# Reading a nanobody interface with a response regulator

The target is a response regulator from an unclassified Roseateles, possibly just one domain of the protein.

Target sequence: MRKQLLLIESRTDIRSFLRARLEAEDVDILECADAATGEILARSCRPDAVVLDRFMPGPIDGMELCRRIKADPSLWRTRILMLGADQFEDIVIDLAEGADEYLPQSCAPEHVQQQLSAWLEDVPETILDISL

The site combines a helical face (Phe88, Glu89, Ile91, Val92, Leu95, Ala96), a strand running from Glu101 to Pro104, and nearby Cys107, His111 and Gln115.

Starting nanobody: QVQLQESGGGLVQAGGSLRLSCAASGTIFRILASGWYRQAPGKEREFVAAILRFGYTLYADSVKGRFTISRDNAKNTVYLQMNSLKPEDTAVYYCAVVYRGGDRGRPYRYWGQGTQVTVSS

Folding the sequences together gives this model.
């Protein structure tokens, strides 16, 4: 079964670049450009994976959205990869707040595909609920 | 509980090389990131290098091109190969790991005891 992925990234050039890399993977992709839409799509579609920009404009940034998704019991299966800064202390903070994986902005383009592919293989496919 | 065992420090001439090791043991579900920090006398602890779970590496600007971080997942061991050492690299080097004890548990950051690296001019 194909995994469902939600891409939340406000910068059009970055979103297009990531979409192109993700299309090489065996996933169904939803995308949006803002955190409010991203929150709605996450709750309604319950994706297996979310790629989420830490630096979202507006009142809800990526870390706040990450925290909201992780606090929602209906999204307990959802895995989040955070796109963010190159400072290791920020990576440690984001992982502690709920991000499952991290892709720094300085990641070289030739390695982006490899990291996304490796992460997506670790994301569980839709599985039968045991109980909630 | 996690234990970190650091090794490989010592005295070396400028231009020389050292390889630091840090082996993690104990109750570990998943190591999310491993890294090295250093602290020179009278200075704050500073970031040196890190390796993320899927192999992405990060380096402080001061060590790029000279230091290489690597990992052996089977041994839960991270390495720091330090080449072209300079006197300003003299510091206590600390291993750090970010790990989970269970599939959904909160991750923790643990520090090693530190190993002294001294680079003579």

Numbering is sequential along each chain and follows no antibody scheme. All structures and outcomes here are computed, and none has been checked by experiment. Each mutant is built on and compared with the baseline, the best design so far.

## F54Y/Y56G

What happens in CDR2 when Phe54 gains a hydroxyl and Tyr56 loses its side chain?

Result: The modelled interaction gets much weaker. In the baseline, Phe54 rests against target Glu101, Ala118 and Trp119, while Tyr56 meets target Pro104 and Cys107 and hydrogen-bonds to Ser106. The mutant cannot be placed reliably, so the cause remains uncertain.

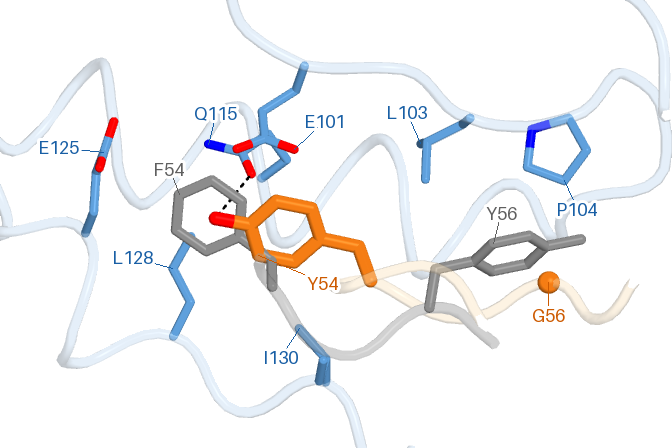
F54Y/Y56G near target Glu101, Leu103 and Pro104, with old side chains gray, new ones orange and target residues blue. Only one of the repeated predictions is pictured each time, with dashes for its possible hydrogen bonds; a bond that most other predictions lack is treated as absent in the text.

## F54T/Y108K

What about a small, polar threonine at 54, together with lysine at 108 in CDR3?

Result: This mutant far outperforms the start in silico and becomes the baseline. The pose shifts, and Thr54 trades target Ala118 and Trp119 for Leu103 and Gln115, keeps Glu101, and hydrogen-bonds to the Tyr102 backbone. A short hydroxyl-bearing side chain plausibly suits this strand. Binder position 108 makes no lasting contact either way, though the pair alone cannot assign credit.

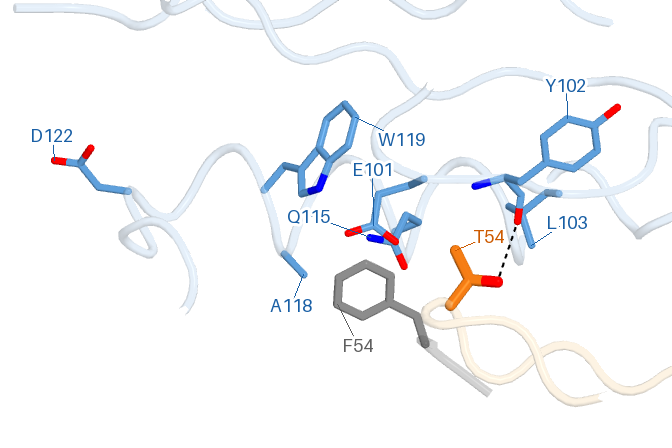
F54T beside target Glu101, Tyr102, Leu103 and Gln115.

## T54S/Y56F

Suppose binder Thr54 gives up a methyl group and Tyr56 its hydroxyl?

Result: The pair is expected to hurt. Ser54 forms a backbone hydrogen bond with target Glu101 but loses Leu103, Gln115 and the bond to Tyr102. Phe56 keeps the ring's contacts and adds target His111, so the losses at 54 seem the likelier cause.

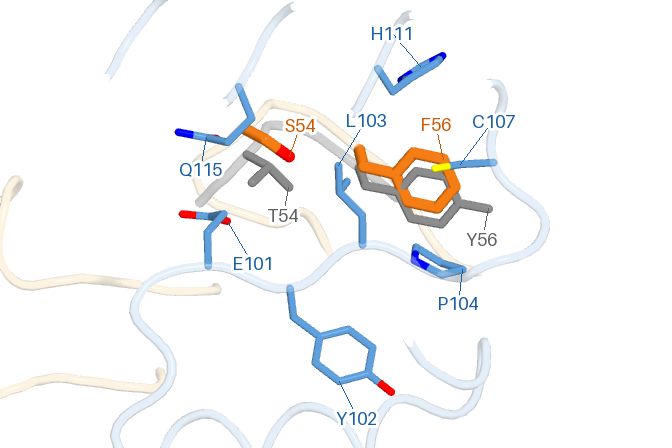
T54S/Y56F with target Glu101, Tyr102, Leu103 and His111.

## Y56K/L58V

How does CDR2 fare with lysine at 56 and a shorter side chain at 58?

Result: The change is predicted to be severely damaging. Tyr56 had covered target Leu103, Pro104 and Cys107, and binder Leu58 had touched target Ile91. A charge may suit that nonpolar patch poorly, but no dependable pose emerges to show it.

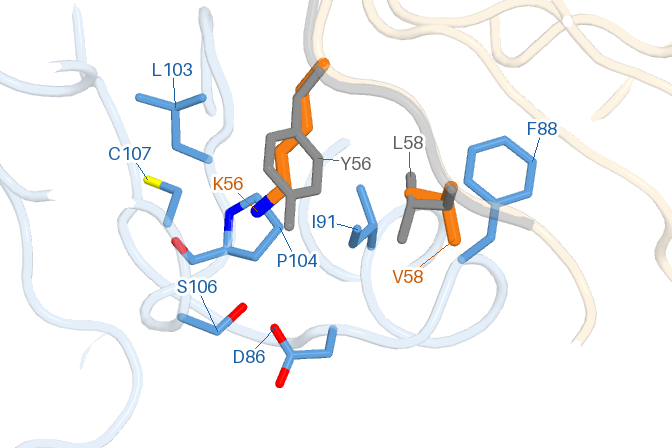
Y56K/L58V laid onto the baseline pose, near target Ile91, Leu103, Pro104 and Cys107.

## G26W/A33T

What follows from enlarging two small CDR1 residues?

Result: The mutant underperforms badly in silico. Baseline Gly26 has no consistent partner, whereas Ala33 sits against target Phe88. Threonine might crowd that ring, or tryptophan might distort the loop; without a trustworthy pose, both remain guesses.

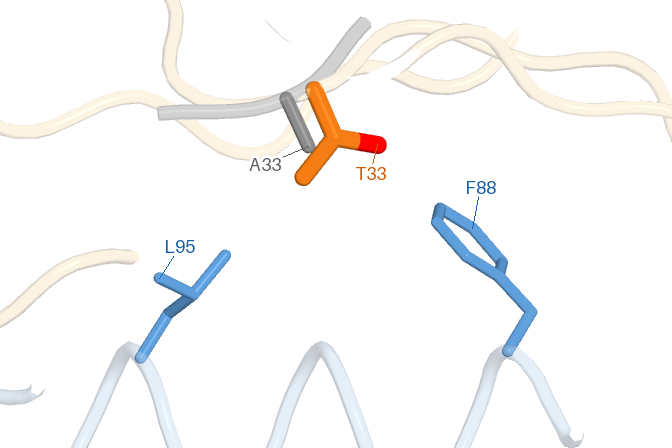
A33T beside target Phe88 and Leu95.

## T54V/Y56L

What if binder positions 54 and 56 both become aliphatic?

Result: This is expected to hurt greatly. Valine resembles threonine in shape but lacks the hydroxyl, and it retains only target Glu101, losing the bond to Tyr102. Leu56 reaches target Pro104 and Cys107 but no longer Leu103. Both mutations appear to loosen the hold on the strand.

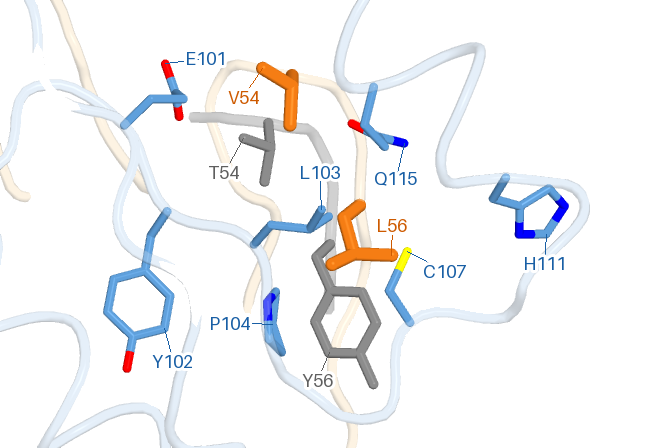
T54V/Y56L with target Glu101, Tyr102, Leu103 and Pro104.

## P107L

How does CDR3 respond when Pro107 becomes leucine?

Result: The modelled interaction weakens sharply. Proline touches target Ala96, and leucine adds Val92 and Leu95, but binder Val98 loses those same two partners. Leucine may simply displace a neighbor while giving up proline's rigidity.

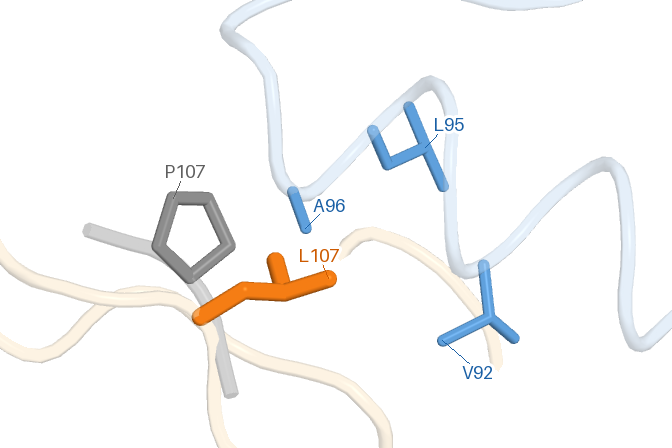
P107L against target Val92, Leu95 and Ala96.

## L32F/T54V

What comes of pairing valine at 54 with an aromatic ring at 32 in CDR1?

Result: The combination is predicted to be highly damaging. Phe32 meets target Leu95, as leucine did. Val54 keeps threonine's packing partners but lacks its bond to target Tyr102. The pose also shifts, and binder Leu52 leaves target Phe88. Either mutation could contribute.

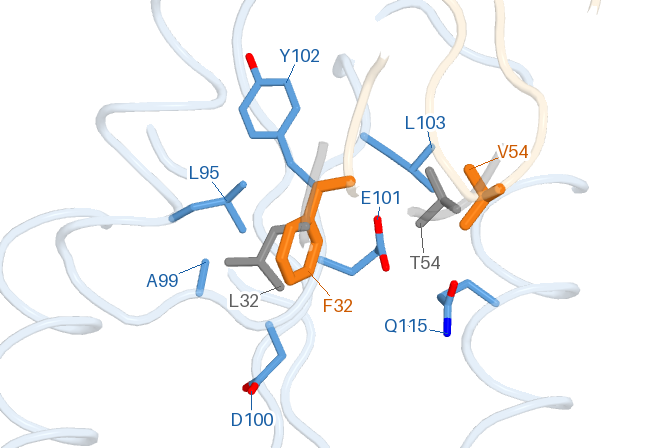
L32F/T54V near target Leu95, Glu101, Tyr102 and Leu103.

## R53G/G102P

What if CDR2 loses Arg53 while CDR3 gains a proline?

Result: The pair is expected to help, and both mutations enter the baseline. Arg53 had formed a salt bridge with target Glu101 but lay near the positive charge of target Arg79. Gly53 only grazes Glu101, which now takes a salt bridge from binder Arg30 and a backbone hydrogen bond from Thr54. Less repulsion and crowding may explain the gain, although binder Pro102, with no stable contact, could act through loop shape.

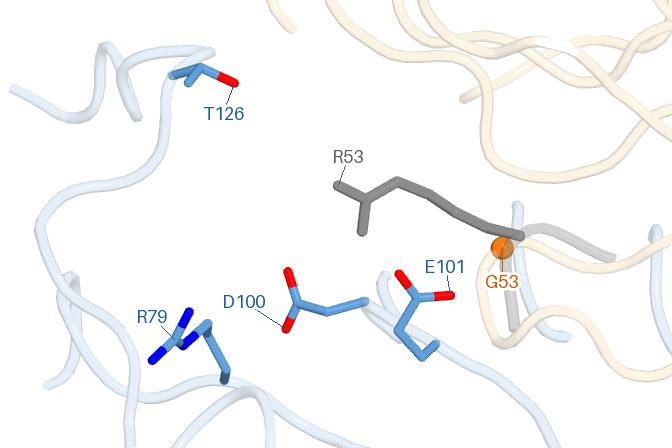
R53G near target Arg79, Asp100 and Glu101.

## Y56F

What does removing the hydroxyl of binder Tyr56 do on its own?

Result: The modelled interaction gets stronger, and Phe56 is carried forward. Both rings contact target Leu103, Pro104, Cys107 and His111, so the contacts do not explain the difference. Perhaps this largely nonpolar patch prefers a ring with no hydroxyl to strip of water.

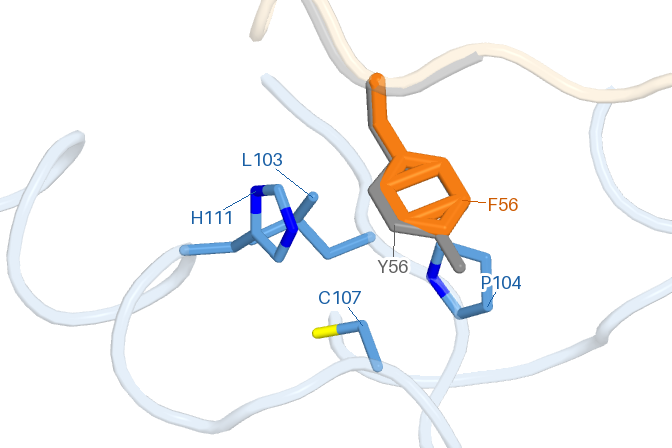
Y56F against target Leu103, Pro104, Cys107 and His111.

## F29Q/G53R

Suppose arginine returns to 53 and Phe29 in CDR1 becomes glutamine?

Result: The mutant underperforms in silico. Gln29 gives up the ring's contact with target Ile127. In a shifted pose, Arg53 regains its salt bridge to target Glu101, while binder Thr54 loses its backbone bond there. The salt bridge apparently does not repay these losses.

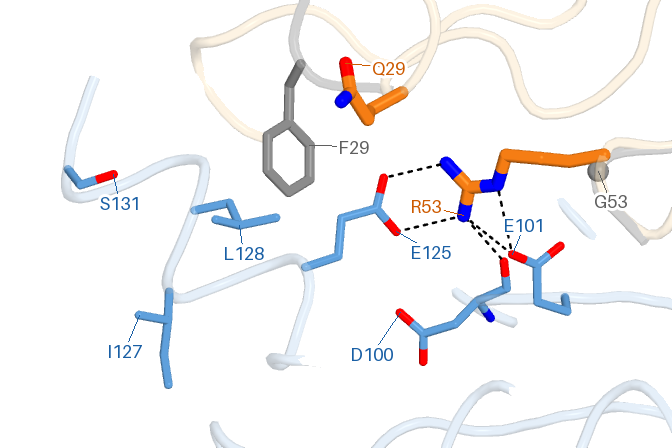
F29Q/G53R with target Asp100, Glu101 and Ile127.

## L52V

What is the effect of trimming one carbon from Leu52 in CDR2?

Result: It is expected to hurt a great deal. Leucine spans target Phe88 and Ile91, while valine reaches only Ile91. Binder Phe56 also loses target Cys107 and His111, suggesting that leucine's reach helps seat the whole loop.

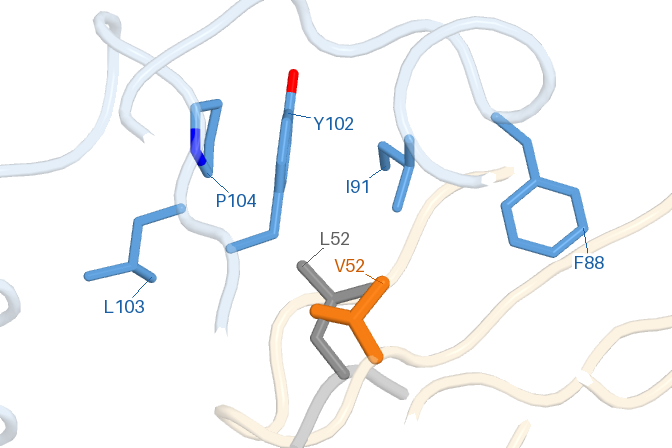
L52V beside target Phe88 and Ile91.

## T54Y/R104L

How do tyrosine at 54 and leucine at 104 in CDR3 work together?

Result: Predicted binding becomes far weaker. Tyr54 touches target Glu101 and Gln115 but makes neither of threonine's hydrogen bonds. The pose moves, and binder Phe56 loses target Leu103 and His111. Binder Arg104 had only brushed target residues 127 to 129, and leucine finds no regular partner, so bulk at 54 is the more visible suspect.

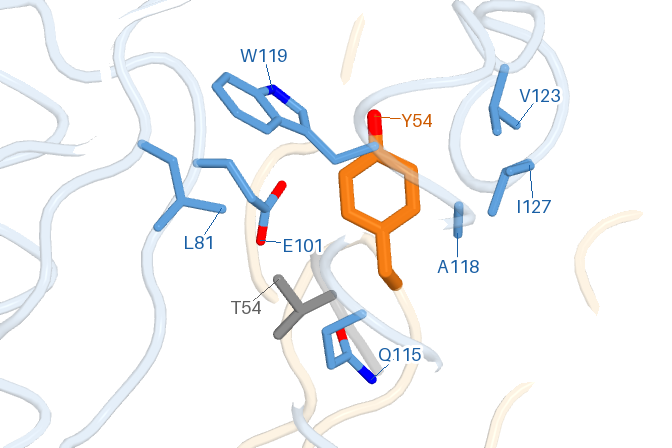
T54Y among target Leu81, Glu101, Gln115 and Trp119.

## F29H/F56Y

What if the binder's rings at 29 and 56 both become more polar?

Result: This is predicted to be damaging. His29 merely skims target Ile127, where phenylalanine had packed, and Tyr56 keeps the same partners as Phe56. The earlier Y56F result suggests that the hydroxyl bears some of the cost; the share of His29 is unknown.

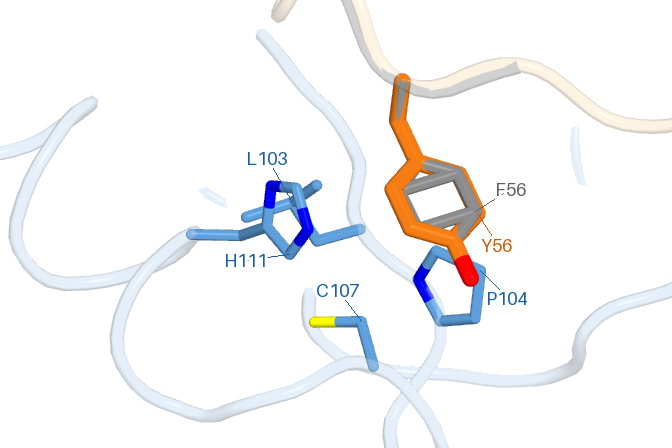
F56Y with target Leu103, Pro104, Cys107 and His111.

## G53V

How does a branched, uncharged side chain fare at binder position 53?

Result: The mutant underperforms by a wide margin in silico. Val53 makes fuller contact with target Glu101 than glycine does, but binder Thr54 loses its backbone bond to that residue, as it did with arginine at 53. Glycine probably permits a backbone shape or close approach that both larger residues hinder.

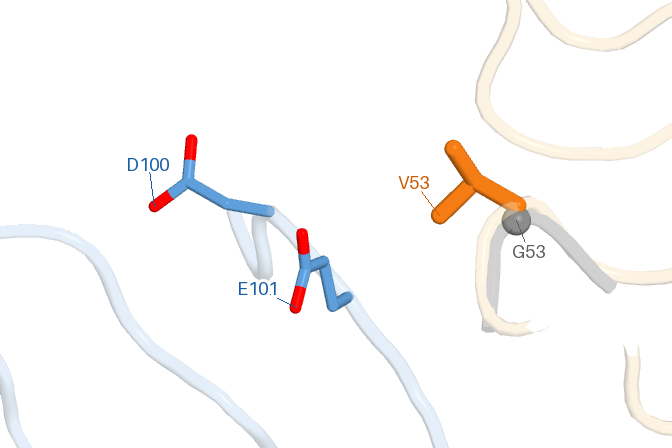
G53V beside target Asp100 and Glu101.

## T54F

What happens when binder position 54 alone reverts to phenylalanine?

Result: The modelled interaction gets weaker. The ring keeps target Glu101, Leu103 and Gln115 and adds Leu81 and Trp119, yet both hydrogen bonds to the strand disappear. This isolates a benefit of threonine and suggests that those bonds outweigh broader packing.

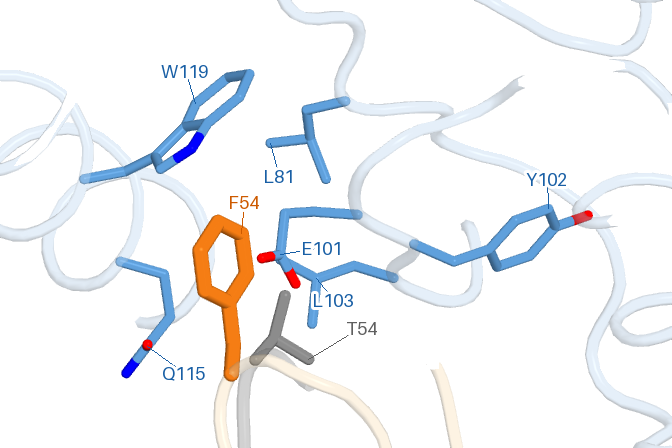
T54F among target Leu81, Glu101, Tyr102, Leu103 and Trp119.

## G53R/R100L

What about adding an arginine at 53 while removing one from CDR3?

Result: The exchange is expected to hurt severely. In the baseline, Gly53 lies lightly against target Glu101, and binder Arg100 against target Gly98, Ala99 and Asp100. The mutant has no reliable pose, so contacts cannot explain the outcome, though it fits a preference for Gly53.

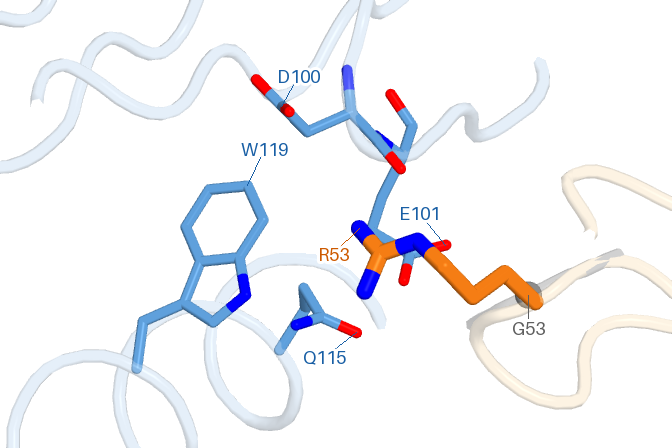
G53R laid onto the baseline pose, near target Asp100 and Glu101.

## The design with R53G/F54T/Y56F/G102P/Y108K

The best design is the baseline established by the single Y56F mutation. It far outperforms the start in silico, and its interface is predicted with confidence.

Final sequence: QVQLQESGGGLVQAGGSLRLSCAASGTIFRILASGWYRQAPGKEREFVAAILGTGFTLYADSVKGRFTISRDNAKNTVYLQMNSLKPEDTAVYYCAVVYRGPDRGRPKRYWGQGTQVTVSS

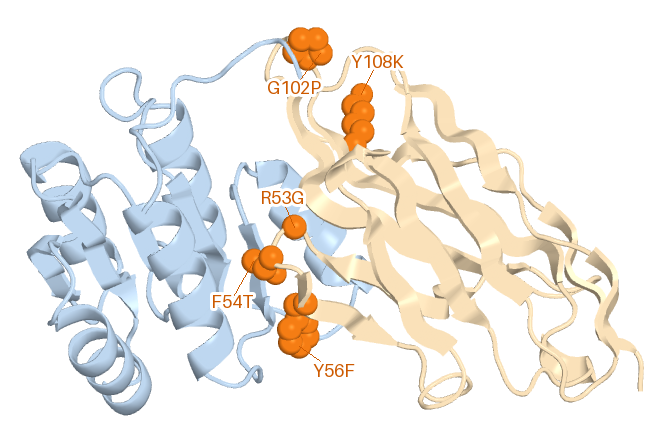
The whole final complex, with the target pale blue, the binder pale orange and side chains that differ from the start as orange spheres.

## What does this target want from a binder?

Along the target's strand, the predictions favor a compact CDR2. Glycine at 53 seems to leave room for threonine at 54 to hydrogen-bond with target Glu101 and Tyr102. Phenylalanine at 56 covers target Leu103, Pro104, Cys107 and His111.

On the helical face, they favor well-fitted hydrophobic side chains: leucine at 52 against target Phe88 and Ile91, and proline at 107 against target Ala96. Binder Ala33, Tyr37, Phe47, Ala50 and Leu58 also surround Phe88, while binder Leu32 and Val98 meet target Leu95. At the edges, binder Phe29 rests on target Ile127, and binder Arg106 and Arg109 pair with target Glu97 and Glu89, respectively. None of these supporting residues is tested by a single mutation.

The predictions argue against larger residues at 53, rings or loss of the hydroxyl at 54, polar groups at 56, a shorter side chain at 52 and leucine at 107. An added contact is a poor trade in these models when it costs a strand hydrogen bond or displaces a well-seated neighbor.